A nanobody against a Marinoscillum DUF1987 protein

A tyrosine sits in a loop of the target, a DUF1987 domain-containing protein from Marinoscillum sp., where side chains from both CDR1 and CDR3 of the starting nanobody met it. Around it lie an arginine, several small polar residues and an acidic patch. Every structure and binding effect described here was computed, and none was measured.

The target sequence: MVDFQIEATLNSPLIRLESDAGRILIQGRSTPESSIGIYFPVIEKVKKLFANVPRIDVTISLLYFNTSSSKCLFDLFKELKRLERRGAELSVHWYYEHDDEDMLETGEDYADILDLPFHFHPLIQMDNDSTPIAC

The starting nanobody: QVQLVESGGGLVQPGGRLRLSCAASGFTLSTYYVQWYRQSPGTERELVAAIFRGGGRTDYGDSVKGRFTISRDNAKTTVYLEMNSLKPEDTATYYCSALRGFRDYWGRGTQVTVSS

The two are predicted to dock like this:
């Protein structure tokens, strides 16, 4: 059951929250004019909907994002860390194009700073036709 | 150090065409996603077009789809925006942005004015 969803646009991601399944999905691109406008409601929903969820699987599949989105993602991961400290089993699945070293490094930085269990998944992706949004 | 400079803006009549350029220096732009944005005074920036690393995939905002074409020439580290069938509504400052990871770099913008 999808509790909350924001539809993707050309510059903002699909965001889906499924508390019954313990799943959070953020997929696409994140260069919106107002990153706070996108992510603040999501973080507030996560606080409420996932408070007692025993296992949380987060999938992050962003082709690119801007600096303001990176700050909002950090805040989301801080909330997920708070849930983990309260007993949730957390896994973060970070997808990146295999030759995008900067995207991999970004995920590694989040994992290290917050001490979060990230799993890194390189995509075998052609420059021409693959994007997480297109799925 | 990434440095982006837009050029090719100007004054054009409705129905006219322009070609904008976004030049990069200091490294190869082919490893970056590039977006064109535009902004009129008092409005939020609008995504106009995007081109993927390597130049294979492009995306367009609904207001410009079919009229604008984004492309890149990686040998010159330049991204282009071909603008056809220009309308007064296309009047704005046009910016290019280069993205990799969470790092975004911006040009200073070039003015496009469509007026009869």
């Amino acid at each position: 059951m999808v509790d909350f969803q924001i539809e993707a646009t050309l510059n903002s991601p699909l965001i889906r929250l499924e508390s019954d399944a313990g799943r959070i999905l953020i997929q696409g691109r994140s260069t919106p004019e107002s990153s706070i406008g996108i992510y603040f409601p999501v973080i507030e929903k996560v606080k409420k909907l996932f408070a007692n969820v025993p296992r949380i699987d987060v999938t992050i599949s962003l082709l690119y994002f801007n600096t303001s989105s990176s700050k909002c993602l950090f805040d989301l991961f801080k909330e997920l860390k708070r849930l983990e400290r309260r007993g949730a089993e957390l896994s973060v699945h970070w997808y990146y194009e295999h030759d995008d070293e900067d995207m991999l490094e970004t995920g590694e930085d989040y994992a290290d700073i917050l001490d979060l269990p990230f799993h890194f998944h390189p995509l075998i992706q052609m420059d021409n036709d693959s994007t997480p949004i297109a799925c | 150090q990434v440095q982006l400079v837009e050029s090719g803006g100007g004054l054009v009549q409705p129905g006219g065409r322009l070609r904008l350029s976004c030049a990069a220096s200091g490294f190869t732009l082919s490893t970056y996603y590039v977006q064109w944005y535009r902004q009129s005074p008092g409005t939020e920036r609008e995504l106009v077009a995007a081109i993927f690393r390597g130049g294979g995939r492009t995306d367009y905002g609904d207001s410009v789809k079919g009229r604008f074409t984004i492309s890149r020439d990686n040998a010159k580290t330049t991204v282009y925006l071909e603008m056809n069938s220009l309308k007064p509504e296309d009047t704005a400052t046009y910016y290019c942005s280069a993205l990799r990871g969470f790092r975004d770099y911006w040009g200073r913008g070039t003015q496009v004015t469509v007026s009869s």

Residues are numbered sequentially along each chain, not by an antibody scheme. A script chose the replacements, and each variant was built from and compared with the incumbent, the best design up to that point.

The first variant was Y33N, in CDR1. The tyrosine had rested against the target's L63 and Y64 and hydrogen bonded to its E97. Once Y33N was in the sequence, predicted affinity was far lower. No reliable bound arrangement emerged, so the cause is uncertain, but the starting design may have depended on the ring's reach.

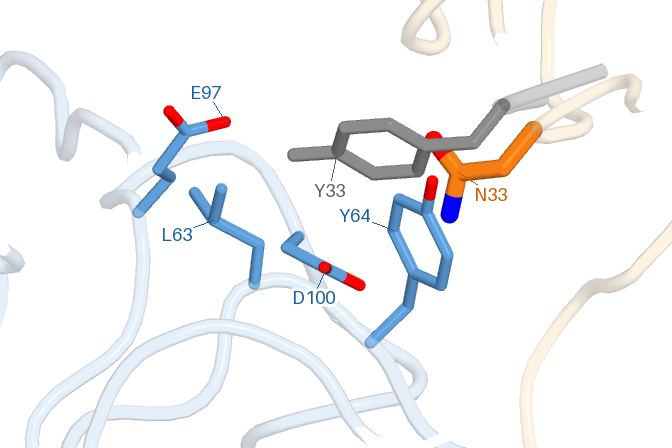
Y33N near the target's L63, Y64 and E97, with the old side chain gray, the new one orange and target residues blue. Dashes in these pictures mark polar contacts in a single prediction; the text follows the consensus of the predictions, so the two can differ.

F52E and R100K came together. F52, in CDR2, had lain against the target's R29 and L63, while R100, in CDR3, had formed a salt bridge with the target's D102. In this variant, the modelled interaction was greatly weakened. The complex could not be placed with confidence, and neither replacement can be blamed alone.

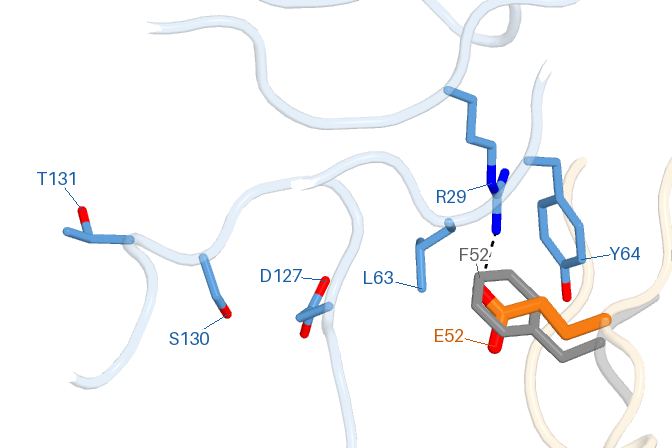
F52E beside the target's R29, L63 and Y64.

D104Y replaced a CDR3 aspartate that touched the target's N66 and hydrogen bonded to its T67. Binding was computed for D104Y, which hurt it badly. There was no dependable structure to inspect, though a bulky ring would plausibly struggle to reproduce a short side chain's hydrogen bond.

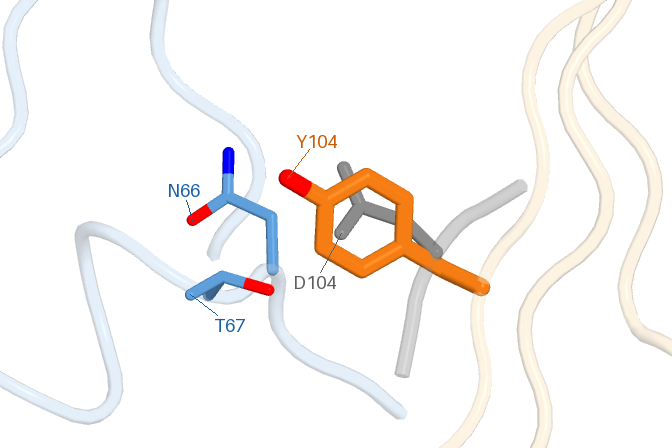
D104Y laid onto the incumbent's pose, with the target's N66 and T67.

G101V added a side chain to a CDR3 glycine whose backbone hydrogen bonded to that of the target's F65. Upon G101V, the complex was predicted to form much less readily. Its geometry was left unresolved. Glycine allows close approaches and backbone angles that branched valine resists, and the loop may have needed either.

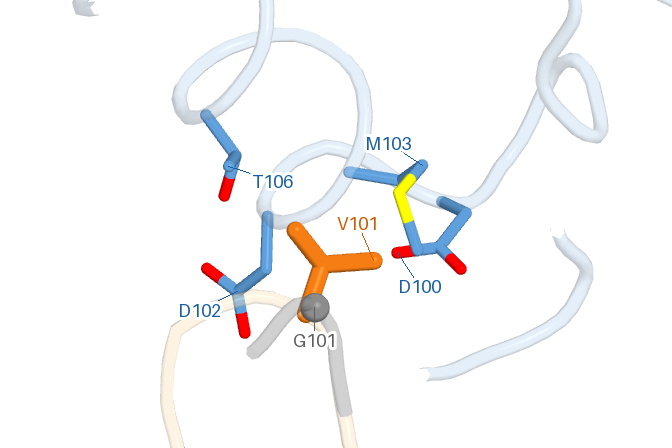
G101V laid onto the incumbent's pose, near the target's D102, M103 and T106.

R53Y and D59Y altered two charged CDR2 residues. R53 had formed salt bridges with the target's E97 and D99 and touched its D100; D59 had paired with the target's R29 and touched its L10. Once both tyrosines were in the sequence, predicted affinity was far lower, with no convincing binding mode. Losing complementary charges is a likely cause, though the pair cannot show which mattered.

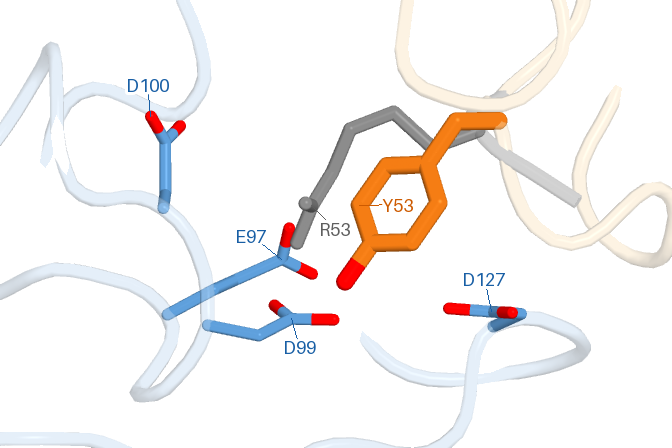
R53Y laid onto the incumbent's pose, with the target's E97, D99 and D100.

F52W and D59E enlarged the ring lying against the target's R29 and L63 and lengthened the acid beside its R29 and L10. In this variant, the computed interaction was weakened. The docking was uncertain, so crowding near the target's arginine is only a guess.

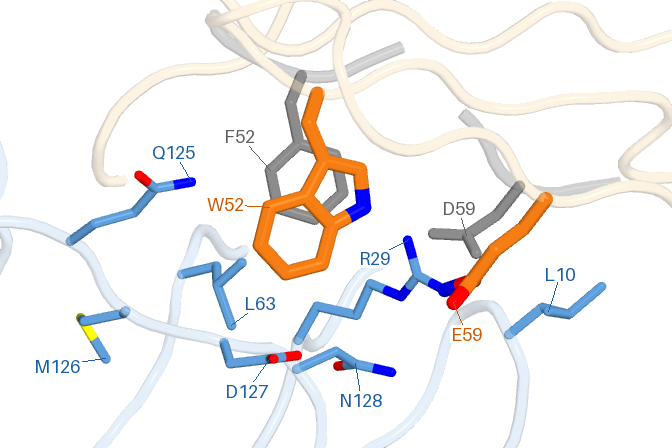
F52W and D59E around the target's L10, R29 and L63.

F52E was next paired with F102G. Besides taking the ring away from the target's R29 and L63, this removed a CDR3 phenylalanine that lay against the target's F65, S70 and T106 and used its backbone to hydrogen bond with T67. Binding was computed for the pair, which helped it greatly, and this variant became the incumbent.

The binder's G102 only grazed the target, and its E52 sat near the like charge of the target's E97. The binder's G101 lost its backbone bond to the target's F65 and now bonded to T106, while its Q35 settled against the target's T31. These contacts hardly explain so large a gain. A smaller CDR3 residue may have let the nanobody seat better, but neither replacement was tested alone.

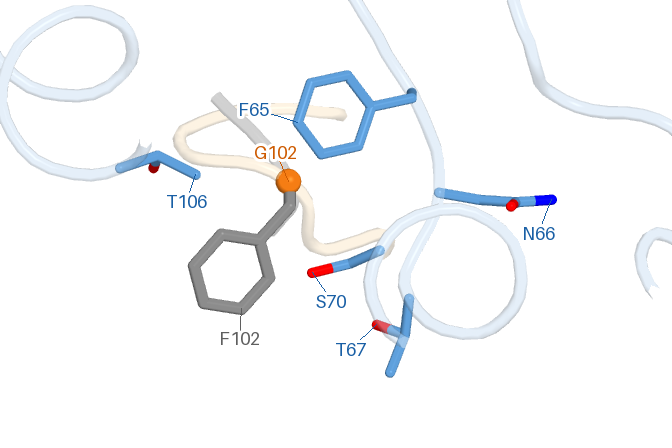
F102G beside the target's F65, N66, T67, S70 and T106.

G101L and G102E filled in the adjacent CDR3 glycines, the first bonded through its backbone to the target's T106 and the second skimming its F65, N66, T67, S70 and T106. Upon these replacements, the complex was predicted to form much less readily. No trustworthy structure resulted. Added bulk, lost flexibility or an acid near the target's D102 could each have contributed.

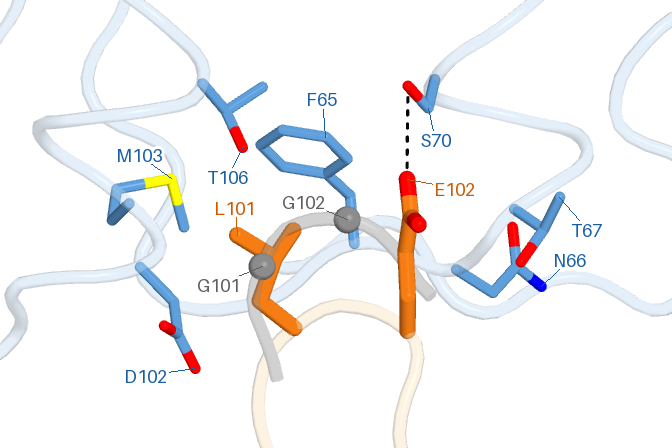
G101L and G102E near the target's F65, S70, D102 and T106.

G102I and D104P changed the lightly touching glycine and the aspartate that lay against the target's N66, now hydrogen bonding to both the side chain and backbone of T67. Once both were in the sequence, predicted affinity was far lower, and the placement was unreliable. Proline stiffens a loop and offers no polar side chain, but isoleucine's bulk may have mattered as much.

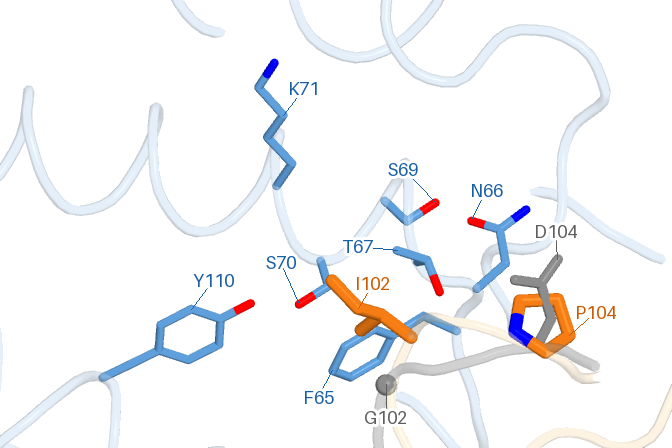
G102I and D104P laid onto the incumbent's pose, with the target's F65, N66, T67 and S70.

G102V changed only the glycine that brushed the target's F65, S70 and T106. In the G102V variant, the modelled interaction was greatly weakened, and no credible complex emerged. Every design with a side chain here, the original phenylalanine included, had fared worse than the incumbent, suggesting that the loop benefited from glycine's small size or flexibility.

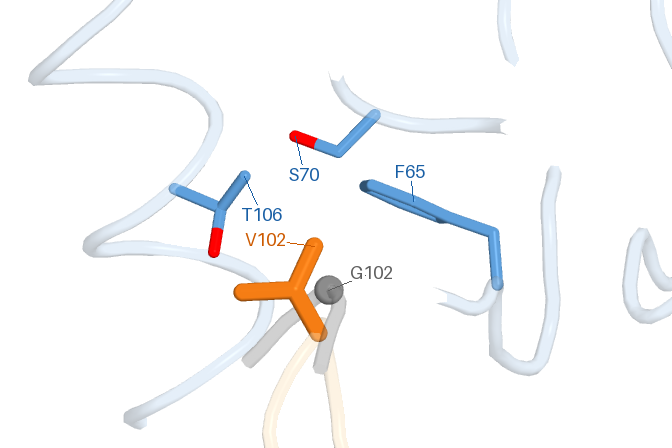
G102V beside the target's F65, S70 and T106.

L99Q replaced a CDR3 leucine nestled against the target's T31, Y64 and N66. Binding was computed for L99Q, which hurt it. Glutamine still reached the target's T31 and Y64 but lost N66. A polar amide was probably a poorer fit than leucine's forked, nonpolar tip beside the aromatic ring.

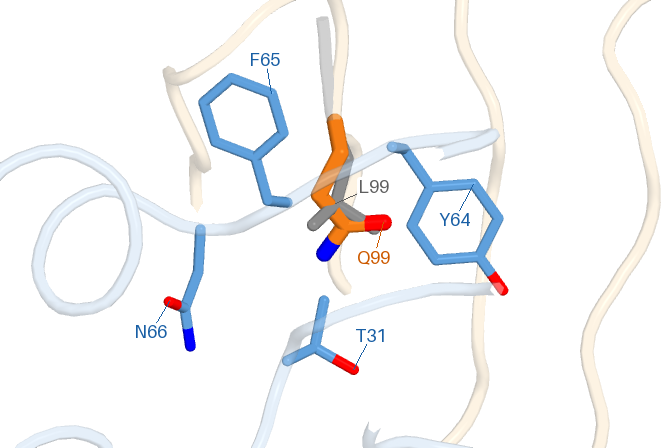
L99Q among the target's T31, Y64 and N66.

D104S shortened the aspartate that touched the target's N66 and bonded to both the side chain and backbone of T67. Upon D104S, the complex was predicted to form less readily. Serine kept the N66 contact and the side-chain bond but lost the bond to T67's backbone. The binder's G101 regained its bond to the target's F65, apparently without compensating. A carboxylate, with its paired oxygens, seemed to suit this spot better than a hydroxyl.

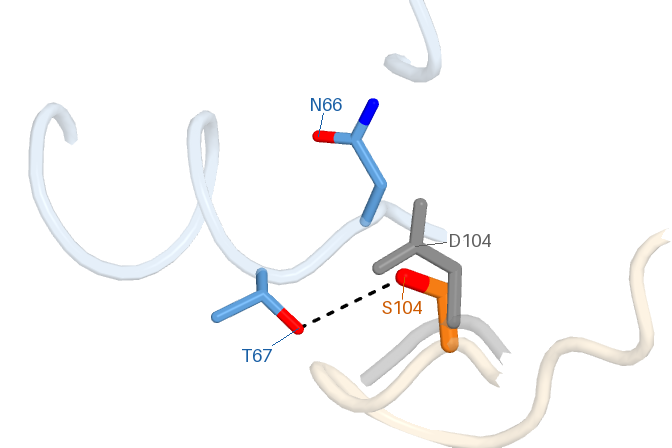
D104S with the target's N66 and T67.

Y33N was then tried in the design carrying E52 and G102, again replacing the tyrosine that had originally contacted the target's L63, Y64 and E97. Once Y33N was in this sequence, predicted affinity was higher, and the variant became the incumbent.

Asparagine touched only the target's Y64. The binder's E52, however, now rested on the target's L63, and its R53 drew against the target's D99 and added a salt bridge to D100. Removing the ring may have let CDR2 move closer. The same replacement had been very costly in the starting design, so its value evidently depended on the other changes.

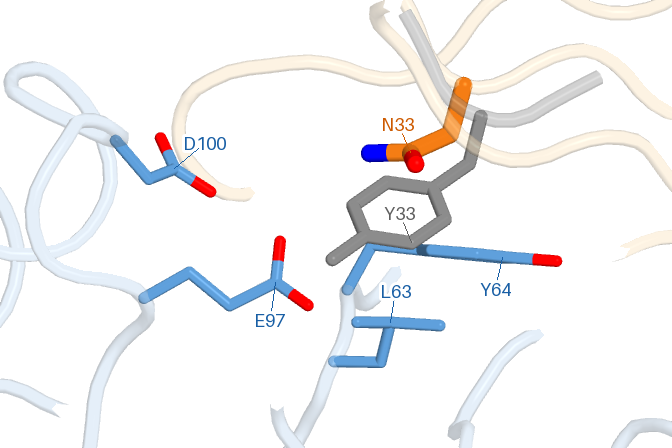
Y33N near the target's L63, Y64, E97 and D100.

D59E, this time alone, lengthened the aspartate that touched the target's L10 and R29 and formed a salt bridge with the latter. In the D59E variant, the modelled interaction was preserved, and the incumbent stayed. Glutamate kept the salt bridge and the L10 contact, although the binder's Q35 no longer leaned on the target's Y64. The position seemed to tolerate the extra length.

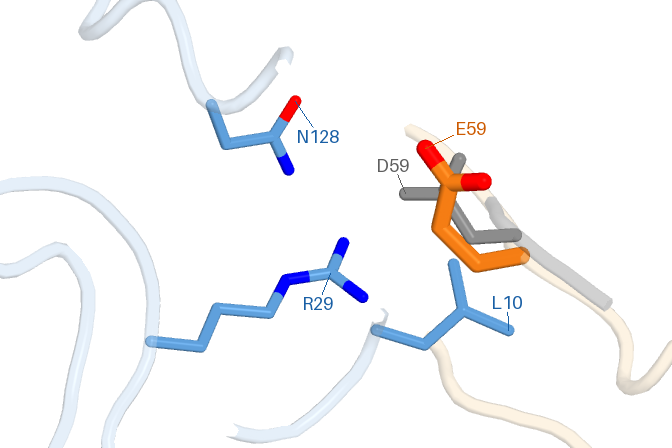
D59E with the target's L10 and R29.

L99T put a shorter residue in place of the leucine against the target's T31, Y64 and N66. Binding was computed for L99T, which hurt it badly. Threonine reached only N66, and the binder's Q35 lost its hydrogen bonds to the target's T31 and Y64. A new salt bridge from the binder's E52 to the target's R29 did not rescue it. Leucine probably both filled this space and supported the polar contacts next door.

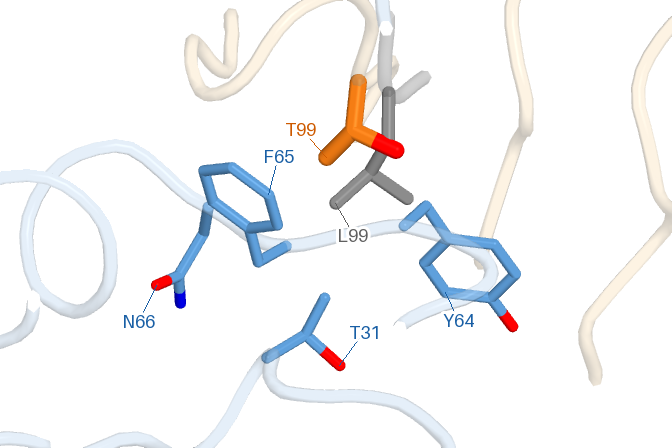
L99T among the target's T31, Y64 and N66.

R53P replaced the arginine that now formed salt bridges with the target's E97, D99 and D100. Upon R53P, the complex was predicted to form much less readily, and its arrangement could not be settled. Proline removes the positive charge and constrains the backbone, and either might explain the loss.

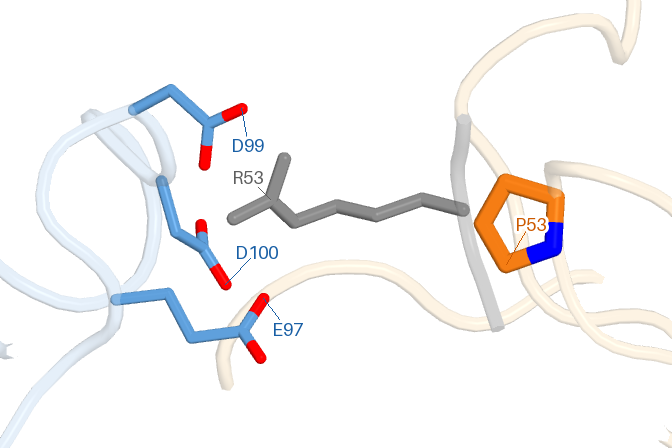
R53P by the target's E97, D99 and D100.

R53F offered the same acidic patch an aromatic ring instead of that arginine. Once R53F was in the sequence, predicted affinity was far lower. Phenylalanine still touched the target's D99 and D100, but the salt bridges were gone, as were hydrogen bonds from the binder's Q35 and G102 to the target's Y64 and S70, respectively. Together with the tyrosine and proline variants, this suggested that the patch needed charge as well as contact.

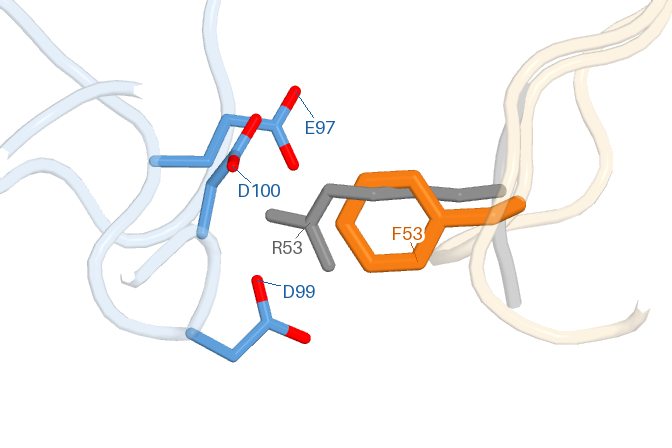
R53F by the target's E97, D99 and D100.

D59Q put a neutral amide in place of the aspartate that touched the target's L10 and paired with its R29. In the D59Q variant, the modelled interaction was strengthened, and it became the incumbent. Glutamine kept only the L10 contact, while the binder's E52 took over the salt bridge to R29 and its Q35 lost touch with the target's Y64. Since glutamate, of similar length, had made no difference, shedding the charge likely helped, perhaps by leaving a single acid to pair with the arginine.

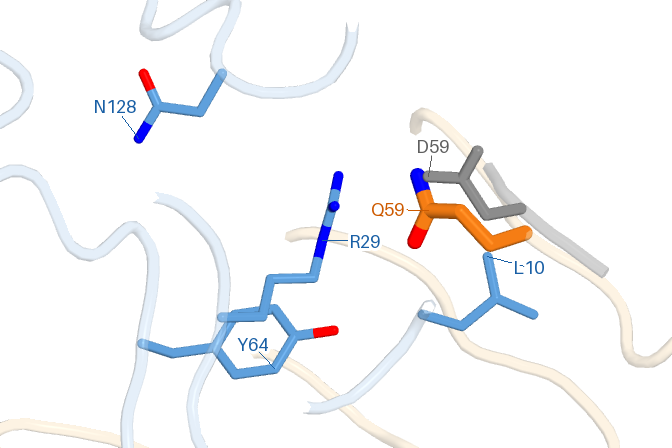
D59Q near the target's L10, R29 and Y64.

That variant was the best overall, carrying Y33N, F52E, D59Q and F102G. Its interface was modelled with confidence, and it was predicted to bind far better than the starting nanobody.

The final sequence: QVQLVESGGGLVQPGGRLRLSCAASGFTLSTYNVQWYRQSPGTERELVAAIERGGGRTQYGDSVKGRFTISRDNAKTTVYLEMNSLKPEDTATYYCSALRGGRDYWGRGTQVTVSS

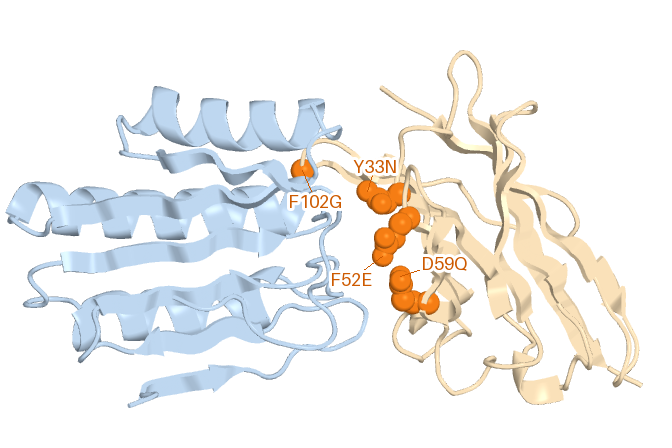
The final complex, with the target pale blue, the binder pale orange and side chains that differ from the start as orange spheres.

The predictions favored a binder with arginine at position 53 facing the target's E97, D99 and D100, leucine at 99 against its T31, Y64 and N66, and aspartate at 104 bonding to its T67. They favored glycine at binder positions 101 and 102, where backbone bonds reached the target's T106 and S70. Near the target's R29 and L10, the preferred combination was glutamate at 52 with neutral glutamine at 59. Asparagine at 33 was favored only after E52 and G102 were in place.

The binder's Q35 and Y37 also hydrogen bonded to the target's T31, its L47 lay against the target's L10 and N11, and its R100 paired with the target's D102, though none was tested alone. The changes to avoid, by these predictions, were uncharged residues at binder position 53, polar or shorter ones at 99, side chains on the CDR3 glycines, and loss of the carboxylate at 104.